Fitting a minibinder to the helical face of a bacterial protein

A protein surface that mixes hydrocarbon with charge poses an awkward problem. Burying nonpolar groups favors association, but burying a charge costs energy unless a partner replaces the water it loses. The site considered here, on a bacterial four helix bundle protein, presents alanines, leucines and a tryptophan alongside arginine, lysine and aspartate. A 70-residue minibinder must accommodate both kinds of chemistry.

Target sequence: MDLTTAREIRAGIDATELDGLRRDLYRKALDYAHIRATWALFSIEERLEKDRGRTLAHNAFIDACNILSRNMAKAGEDNAWRALLTDERKTIGDFACWLHALVAIEMR

Starting binder sequence: MSFKKALKFYESLSPEKREQVRELARRVRETGDLEEAFEGIRRILEGEDVESKEELIYGFQILIVYLATQ

Co-folded model of the target and the binder:
């Protein structure tokens, strides 16, 4: 996922007035980004042990994206950003990392 | 505080390792592949003696994105 696409999706998320769902999405993005960031430190054996936790974090993040998108639609908000975020594991994981890093840079 | 820690540590790296970090950032700018860059950070830091590898690697991932956006 390139930077331009990541920024466009983030702008769509940040436009919501559903503050609780946006905060939950960001928290889950942070959790998943942390696992992806530290994955490189683990041996093959450790990665096998931690694979379930990585899958749970991935699923929690994609669920938060889906919940926000559905509730934005119910509230009459533009949720077109969701279509830009395809459901491929690599794409979802890279977006979690993009989202967290962009926020962290701004909050410096 | 991860980003500021990573930046300070990056500045303490050898010129060769600093250039390797910049190369990872250029690749991220060109390809958008963050997962590949994260493996590259591990390799760069492998020879470094650090107490908080997990926190430092996390900060370096933010640093890579920062450098890619410059």
């Amino acid at each position: 996922m390139d930077l331009t696409t990541a920024r466009e999706i983030r702008a769509g998320i940040d436009a919501t007035e559903l503050d609780g769902l946006r905060r939950d999405l960001y928290r889950k993005a942070l959790d998943y980004a942390h696992i992806r960031a530290t994955w490189a430190l683990f041996s093959i054996e450790e990665r096998l042990e931690k694979d379930r936790g990585r899958t749970l974090a991935h699923n929690a993040f994609i669920d938060a994206c889906n919940i926000l998108s559905r509730n934005m639609a119910k509230a009459g908000e533009d949720n077109a950003w969701r279509a830009l975020l395809t459901d491929e594991r690599k794409t979802i994981g890279d977006f979690a990392c993009w989202l967290h890093a962009l926020v962290a840079i701004e909050m410096r | 505080m991860s980003f500021k820690k990573a930046l300070k540590f990056y500045e303490s790296l050898s010129p060769e390792k600093r250039e390797q970090v910049r190369e990872l950032a250029r690749r991220v700018r060109e390809t958008g592949d963050l997962e590949e860059a994260f493996e590259g950070i591990r390799r760069i830091l492998e020879g470094e003696d650090v107490e908080s590898k997990e926190e430092l690697i996390y900060g370096f991932q933010i640093l890579i994105v920062y450098l890619a956006t410059q």

All structures and binding outcomes described here are computed, and none is measured. Each variant is compared with the template, the best design so far, and its changes are carried forward only if it improves on that template.

At the outset, the binder's third helix lies against target Cys97, Trp98 and Ala40, with salt bridges nearby. Its fourth helix runs from target Leu41 past His34 to Ala101 and Ile105.

The first variant, p.Phe38Lys, is expected to be a much weaker binder. In the template, Phe38 of the third helix rests against target Cys97. With lysine there, no reliable complex emerges. A plausible reading is that the new positive charge sits badly near target Arg36.

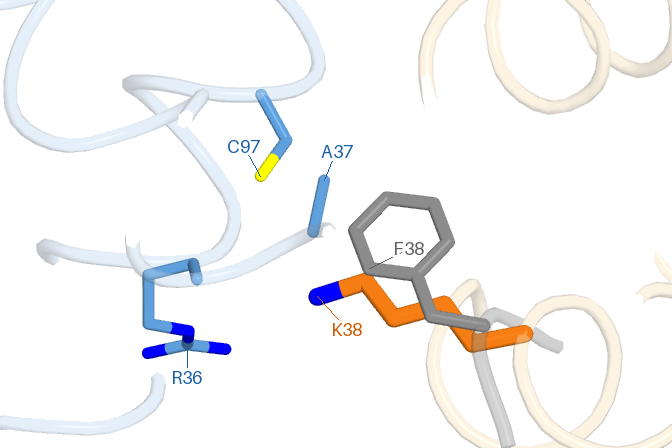
The binder change p.Phe38Lys near target Arg36, Ala37 and Cys97, with the old side chain in gray, the new one in orange and target residues in blue. The close-ups each come from a single predicted structure, whose polar contacts are dashed; the text counts only contacts that most of the models share.

With p.Lys53Phe and p.Ile62Trp together, both in the fourth helix, the modelled interaction gets weaker. Lys53 originally touches target Leu41, while Ile62 fits against target Ala101, Ala104 and Ile105. The variant has no dependable placement. Tryptophan may be too bulky for that surface, but the blame cannot be assigned to either change.

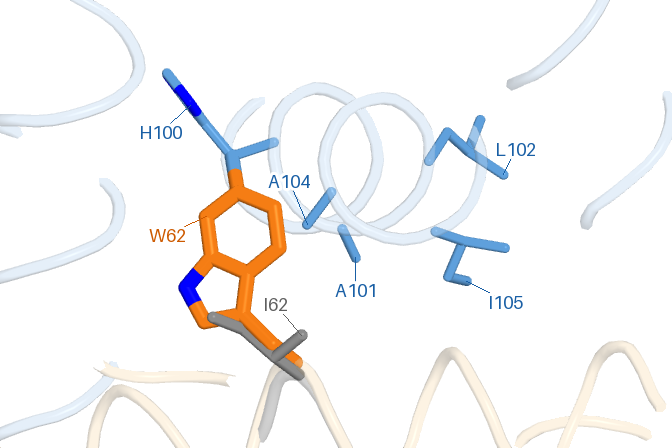
The change p.Ile62Trp beside target His100, Ala101, Leu102, Ala104 and Ile105.

The single change p.Lys53Ile leaves predicted binding about the same. Isoleucine meets target Leu41 as lysine does, suggesting that this contact uses the hydrocarbon part of lysine rather than its charge. Binder Glu54 loses a hydrogen bond to target His34 without evident cost.

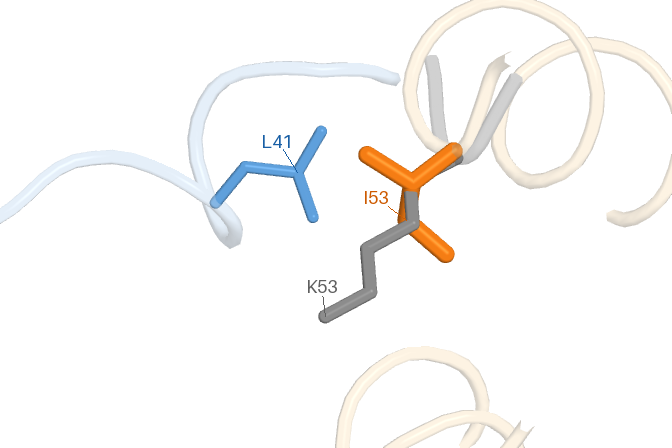
The change p.Lys53Ile beside target Leu41.

Combining p.Leu34Val and p.Glu35Asp in the third helix also has little effect on the modelled interaction. Valine retains leucine's contacts with target Asp94, Cys97 and Trp98. Aspartate trades glutamate's salt bridge to target Arg54 for bridges to Arg36 and Lys90, but approaches the like charge of Asp94. Gains and losses may balance.

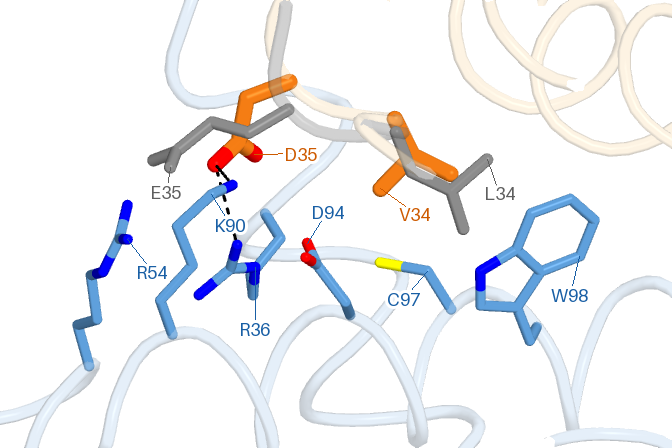
The changes p.Leu34Val and p.Glu35Asp among target Arg36, Arg54, Lys90, Asp94, Cys97 and Trp98.

The variant p.Ile57Val is expected to be a stronger binder, and it becomes the template. Both residues pack against target Leu41 from the fourth helix, and the hydrogen bond from binder Glu54 to target His34 disappears. These contacts do not explain the gain, although a smaller side chain might let the helices settle together more easily.

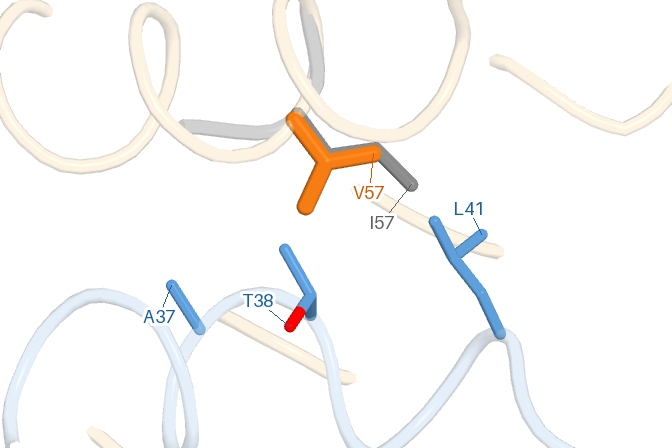
The change p.Ile57Val near target Ala37, Thr38 and Leu41.

When p.Glu35Asp is paired with p.Glu54Asp, the modelled interaction gets weaker. In this template, Glu35 forms salt bridges with target Arg36, Arg54 and Lys90, and aspartate loses the one to Arg54. In the fourth helix, Glu54 lies against target His34 and Thr38, whereas Asp54 only grazes Thr38 and Leu41. Reduced reach at either position could be responsible.

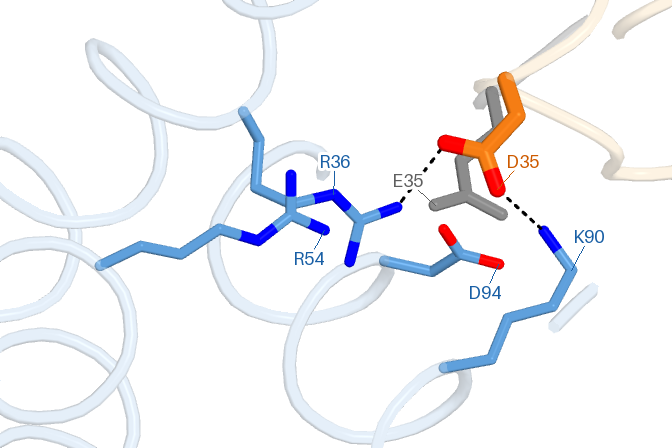
The change p.Glu35Asp among target Arg36, Arg54, Lys90 and Asp94.

A much weaker binder is expected from p.Asp33Asn together with p.Glu54Asp. Asp33, in the loop before the third helix, forms a salt bridge with target Lys90, which neutral asparagine scarcely contacts. Asp54 moves from target His34 and Thr38 to Leu41, and binder Phe38 loses touch with target Arg36 and Ala37. The missing charge pair is a reasonable suspect, though it is not tested alone.

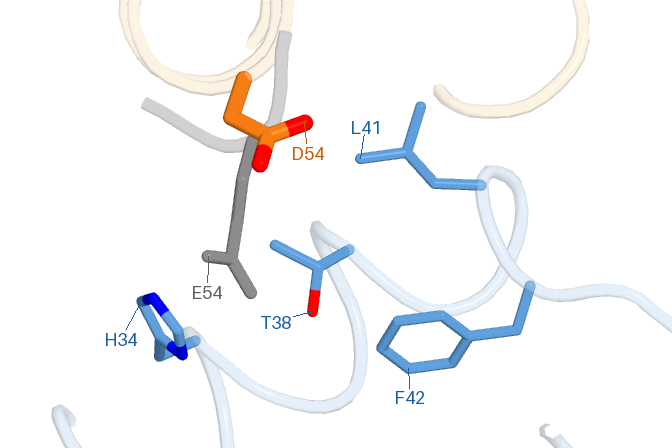
The change p.Glu54Asp near target His34, Thr38, Leu41 and Phe42.

The change p.Val65Met makes the modelled interaction far weaker. Val65, in the fourth helix, nestles among target Trp98, Ala101 and Ile105. Methionine exchanges Ile105 for Cys97, while binder Leu34 loses Cys97 and Glu35 loses its bridge to target Lys90. Both side chains are nonpolar, so the difficulty is probably shape: the longer one seems to disturb its neighbors.

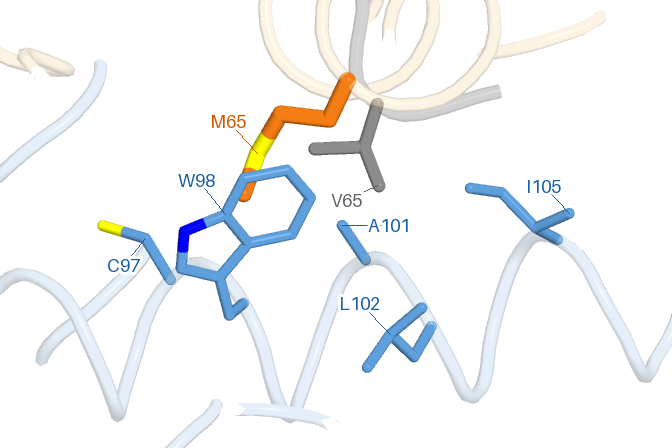
The change p.Val65Met among target Cys97, Trp98, Ala101, Leu102 and Ile105.

With p.Tyr58Ile, the design is expected to be a much stronger binder, and this change joins Val57 in the template. Tyr58, in the fourth helix, contacts target His34 and His100 and forms a hydrogen bond with the latter. Isoleucine gives up His100 and packs against His34 and Thr38, while binder Val57 gains target Ala37. Closer packing around a compact side chain apparently outweighs the hydrogen bond, which must in any case compete with water.

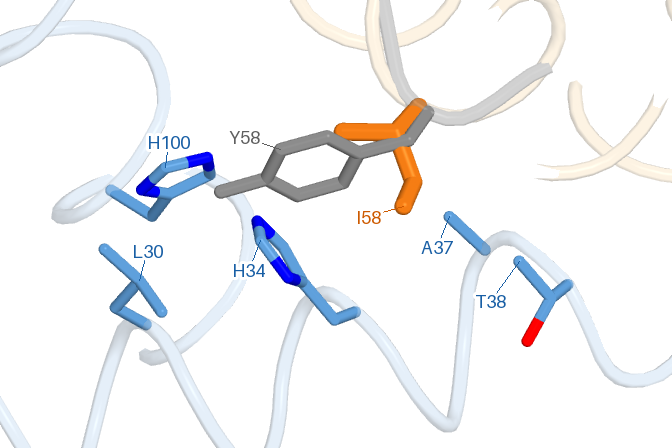
The change p.Tyr58Ile near target Leu30, His34, Ala37, Thr38 and His100.

For p.Val65Glu, the modelled interaction gets much weaker. Valine now touches target Trp98, Ala101, Leu102 and Ile105, but the glutamate variant yields no trustworthy complex. These residues offer no countercharge, so burying a carboxylate among them is likely to be costly.

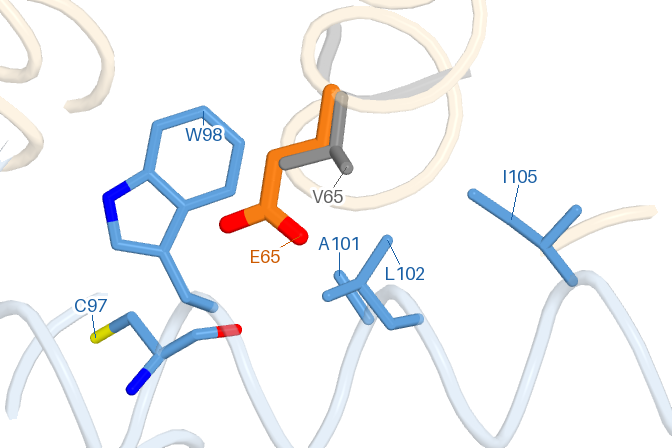
The change p.Val65Glu, laid onto the earlier design's pose, among target Cys97, Trp98, Ala101, Leu102 and Ile105.

The charge reversal p.Glu39Arg leaves expected binding essentially unchanged. Either side chain merely brushes target Ala40 from the third helix, and a new contact between binder Arg42 and target Leu41 brings no clear benefit. Position 39 appears too peripheral for its charge to matter much.

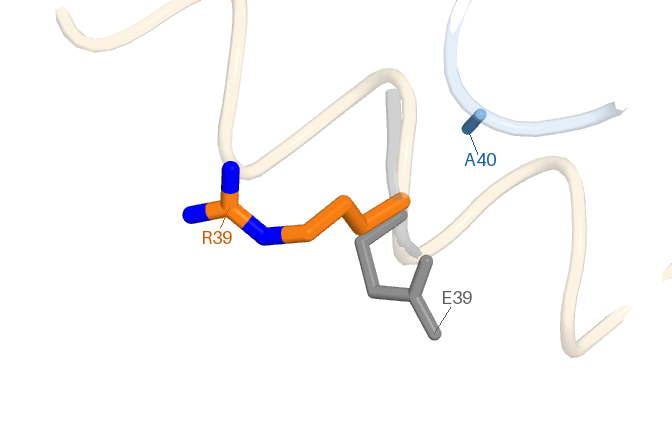
The change p.Glu39Arg beside target Ala40.

The variant p.Lys53Leu is expected to bind about as well as the template. Leucine preserves the contact with target Leu41, although binder Val57 loses target Ala37 and Val65 loses target Leu102. As with isoleucine, a fully nonpolar side chain seems adequate but offers no advantage.

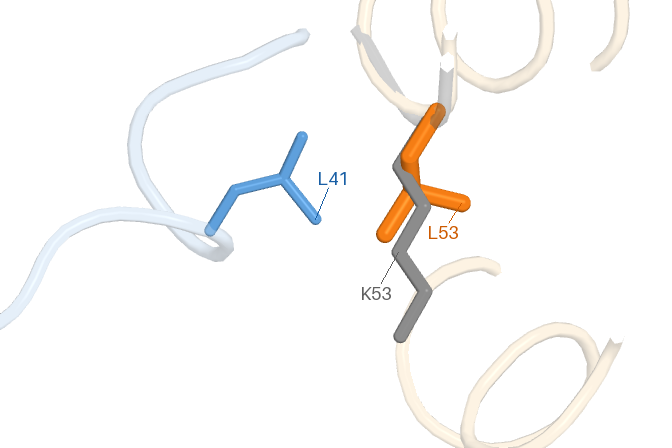
The change p.Lys53Leu beside target Leu41.

After p.Arg42Leu, in the third helix, the modelled interaction is weaker. Arginine touches target Ala40, and leucine touches both Ala40 and Leu41. Elsewhere, despite some new contacts, binder Glu35 loses its bridge to target Arg54, Phe38 loses target Arg36, and Val57 loses target Ala37. The extra local packing may come at the price of the wider fit.

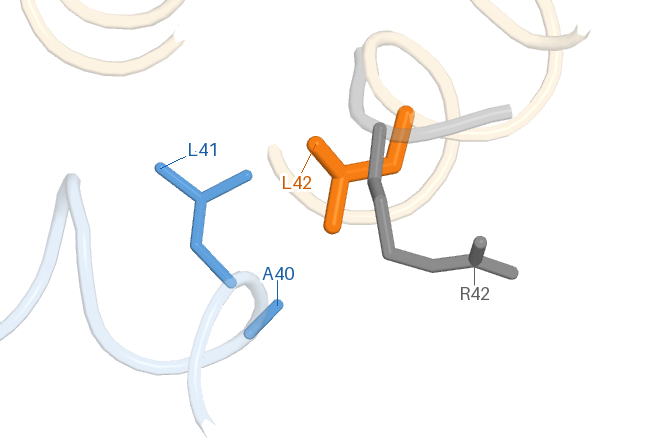
The change p.Arg42Leu beside target Ala40 and Leu41.

The change p.Lys53Asn is expected to give a far weaker binder. Asparagine makes no lasting contact with the target, leaving Leu41 without this partner, and binder Phe38 and Val57 also lose contacts. Lysine, isoleucine and leucine all supply hydrocarbon here, which short, polar asparagine presumably cannot match. Asparagine also tends to favor helices less.

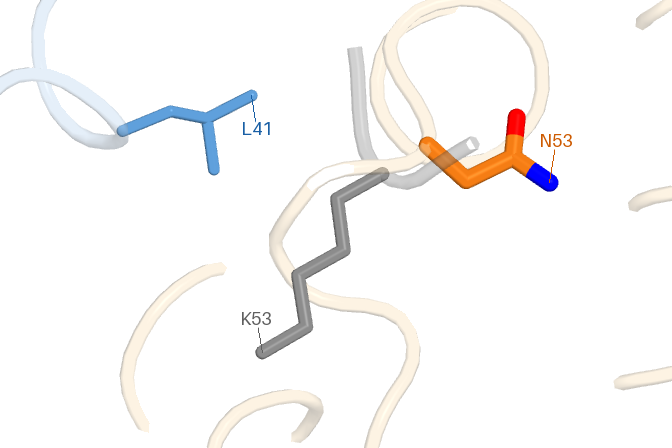
The change p.Lys53Asn beside target Leu41.

Introducing p.Leu34Lys makes the modelled interaction much weaker. Leu34 packs against target Cys97 and Trp98, and with lysine the binder finds no convincing position. Although target Asp94 is near, the earlier tolerance of valine and this result together suggest that the position needs a nonpolar group.

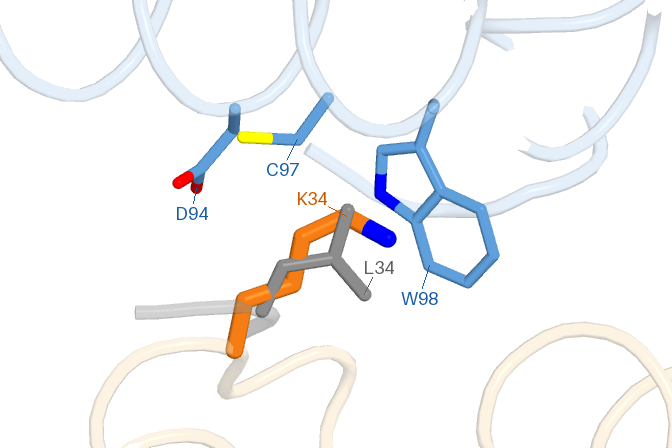
The change p.Leu34Lys near target Asp94, Cys97 and Trp98.

The pair p.Phe38Glu and p.Arg42Glu is expected to make a stronger binder, and both changes enter the template. Phe38 contacts target Arg36, Ala37 and Cys97. Glutamate keeps only Arg36 but forms a salt bridge with it, replacing the one from binder Glu35, while binder Gln61 now packs against Cys97. Glu42 touches target Ala40 as arginine does. Charge complementarity would fit both this gain and the loss with Lys38, although the separate contributions of the two changes are unknown.

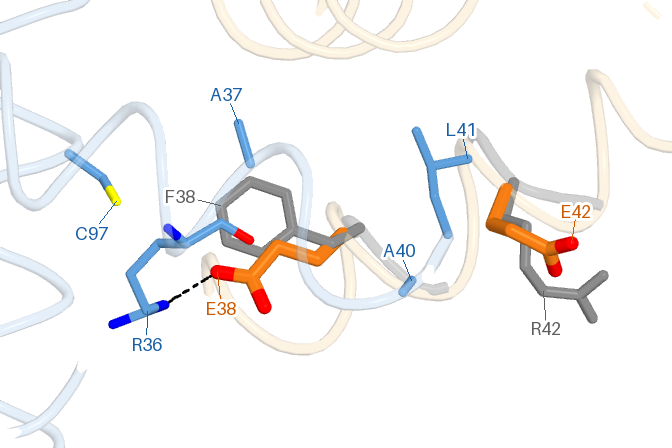
The changes p.Phe38Glu and p.Arg42Glu near target Arg36, Ala37, Ala40, Leu41 and Cys97.

With p.Val28Leu and p.Val65Ile, the modelled interaction gets weaker. Leu28, in the second helix, keeps valine's contact with target Trp98. Ile65 keeps Trp98 and Ala101 but loses Ile105, and binder Leu34 loses target Cys97. A new backbone hydrogen bond between binder Gly32 and target Met1 does not compensate. Crowding around Trp98 is plausible, as with methionine, but either enlargement could contribute.

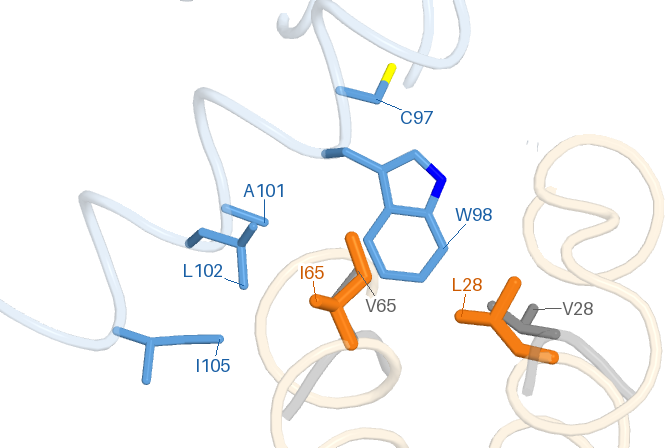
The changes p.Val28Leu and p.Val65Ile near target Cys97, Trp98, Ala101, Leu102 and Ile105.

Shortening two acids, through p.Glu39Asp and p.Glu54Asp, leaves the modelled interaction about level. Position 39 still only skims target Ala40, while position 54 goes from packing against target Thr38 to faint contact with Thr38 and Leu41. Asp54 is thus tolerated here, so its earlier losses may reflect the accompanying changes or the older template.

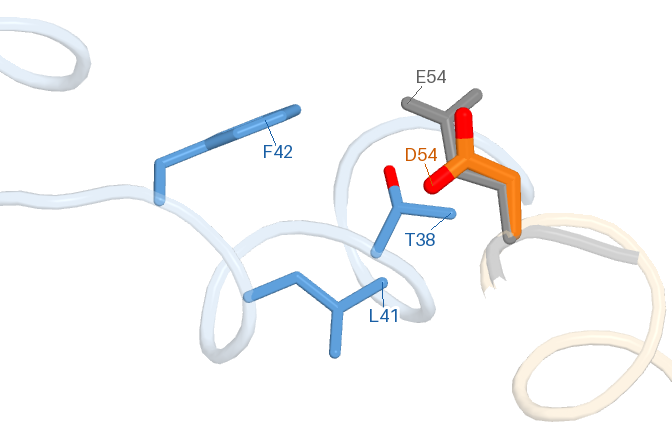
The change p.Glu54Asp near target Thr38, Leu41 and Phe42.

The variant carrying p.Lys53Gln and p.Ile58Lys is expected to be a weaker binder. Gln53 still meets target Leu41, and Lys58 retains isoleucine's contacts with target His34 and Thr38, but binder Ile62 loses target His100. Partly burying a charge at position 58 may be costly, although the contacts do not settle which change matters.

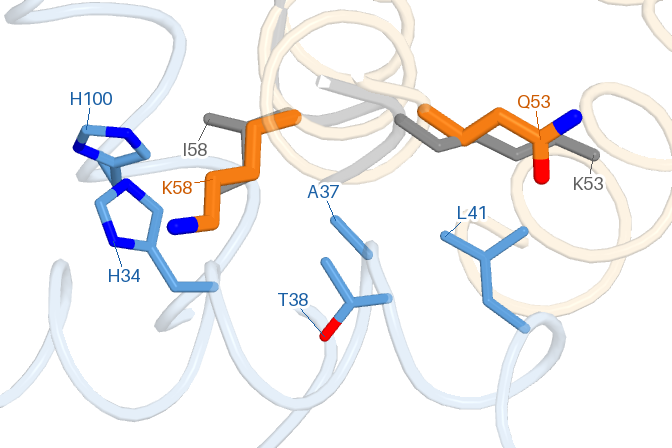
The changes p.Lys53Gln and p.Ile58Lys near target His34, Ala37, Thr38, Leu41 and His100.

The best design overall carries p.Phe38Glu, p.Arg42Glu, p.Ile57Val and p.Tyr58Ile. It is expected to be a much stronger binder than the starting design, and its interface is predicted with confidence.

Final binder sequence: MSFKKALKFYESLSPEKREQVRELARRVRETGDLEEAEEGIERILEGEDVESKEELVIGFQILIVYLATQ

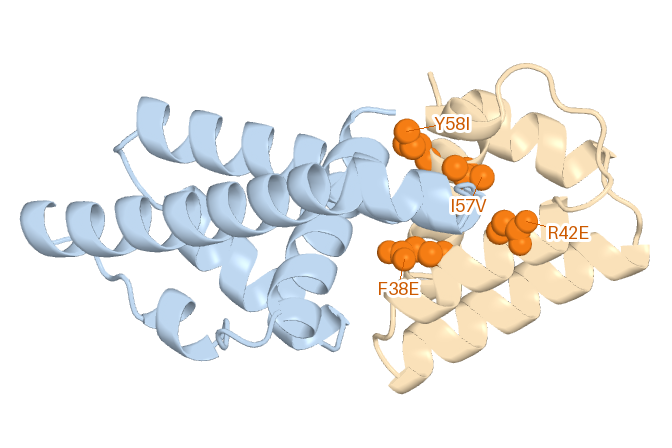
The whole final complex, with the target in pale blue, the binder in pale orange and side chains that differ from the start as orange spheres.

For this target, the predictions favor modestly sized nonpolar residues at the center of the interface. Binder Val28, Leu34, Ile62 and Val65 cover the patch around target Cys97, Trp98, Ala101 and Ile105. Along the other target helix, binder Val57 and Ile58 suit His34, Thr38 and Leu41 better than their larger predecessors, and position 53 needs enough hydrocarbon to reach Leu41, as lysine, leucine or isoleucine provides.

Around this core, the predictions favor acids at binder positions 33, 35 and 38, facing target Lys90, Arg54 and Arg36, with Glu42 alongside, though these are supported mainly by paired changes. Position 39 is permissive. The choices to avoid are lysine at 34 or 38, leucine at 42, asparagine at 53, and a longer or charged side chain at 65.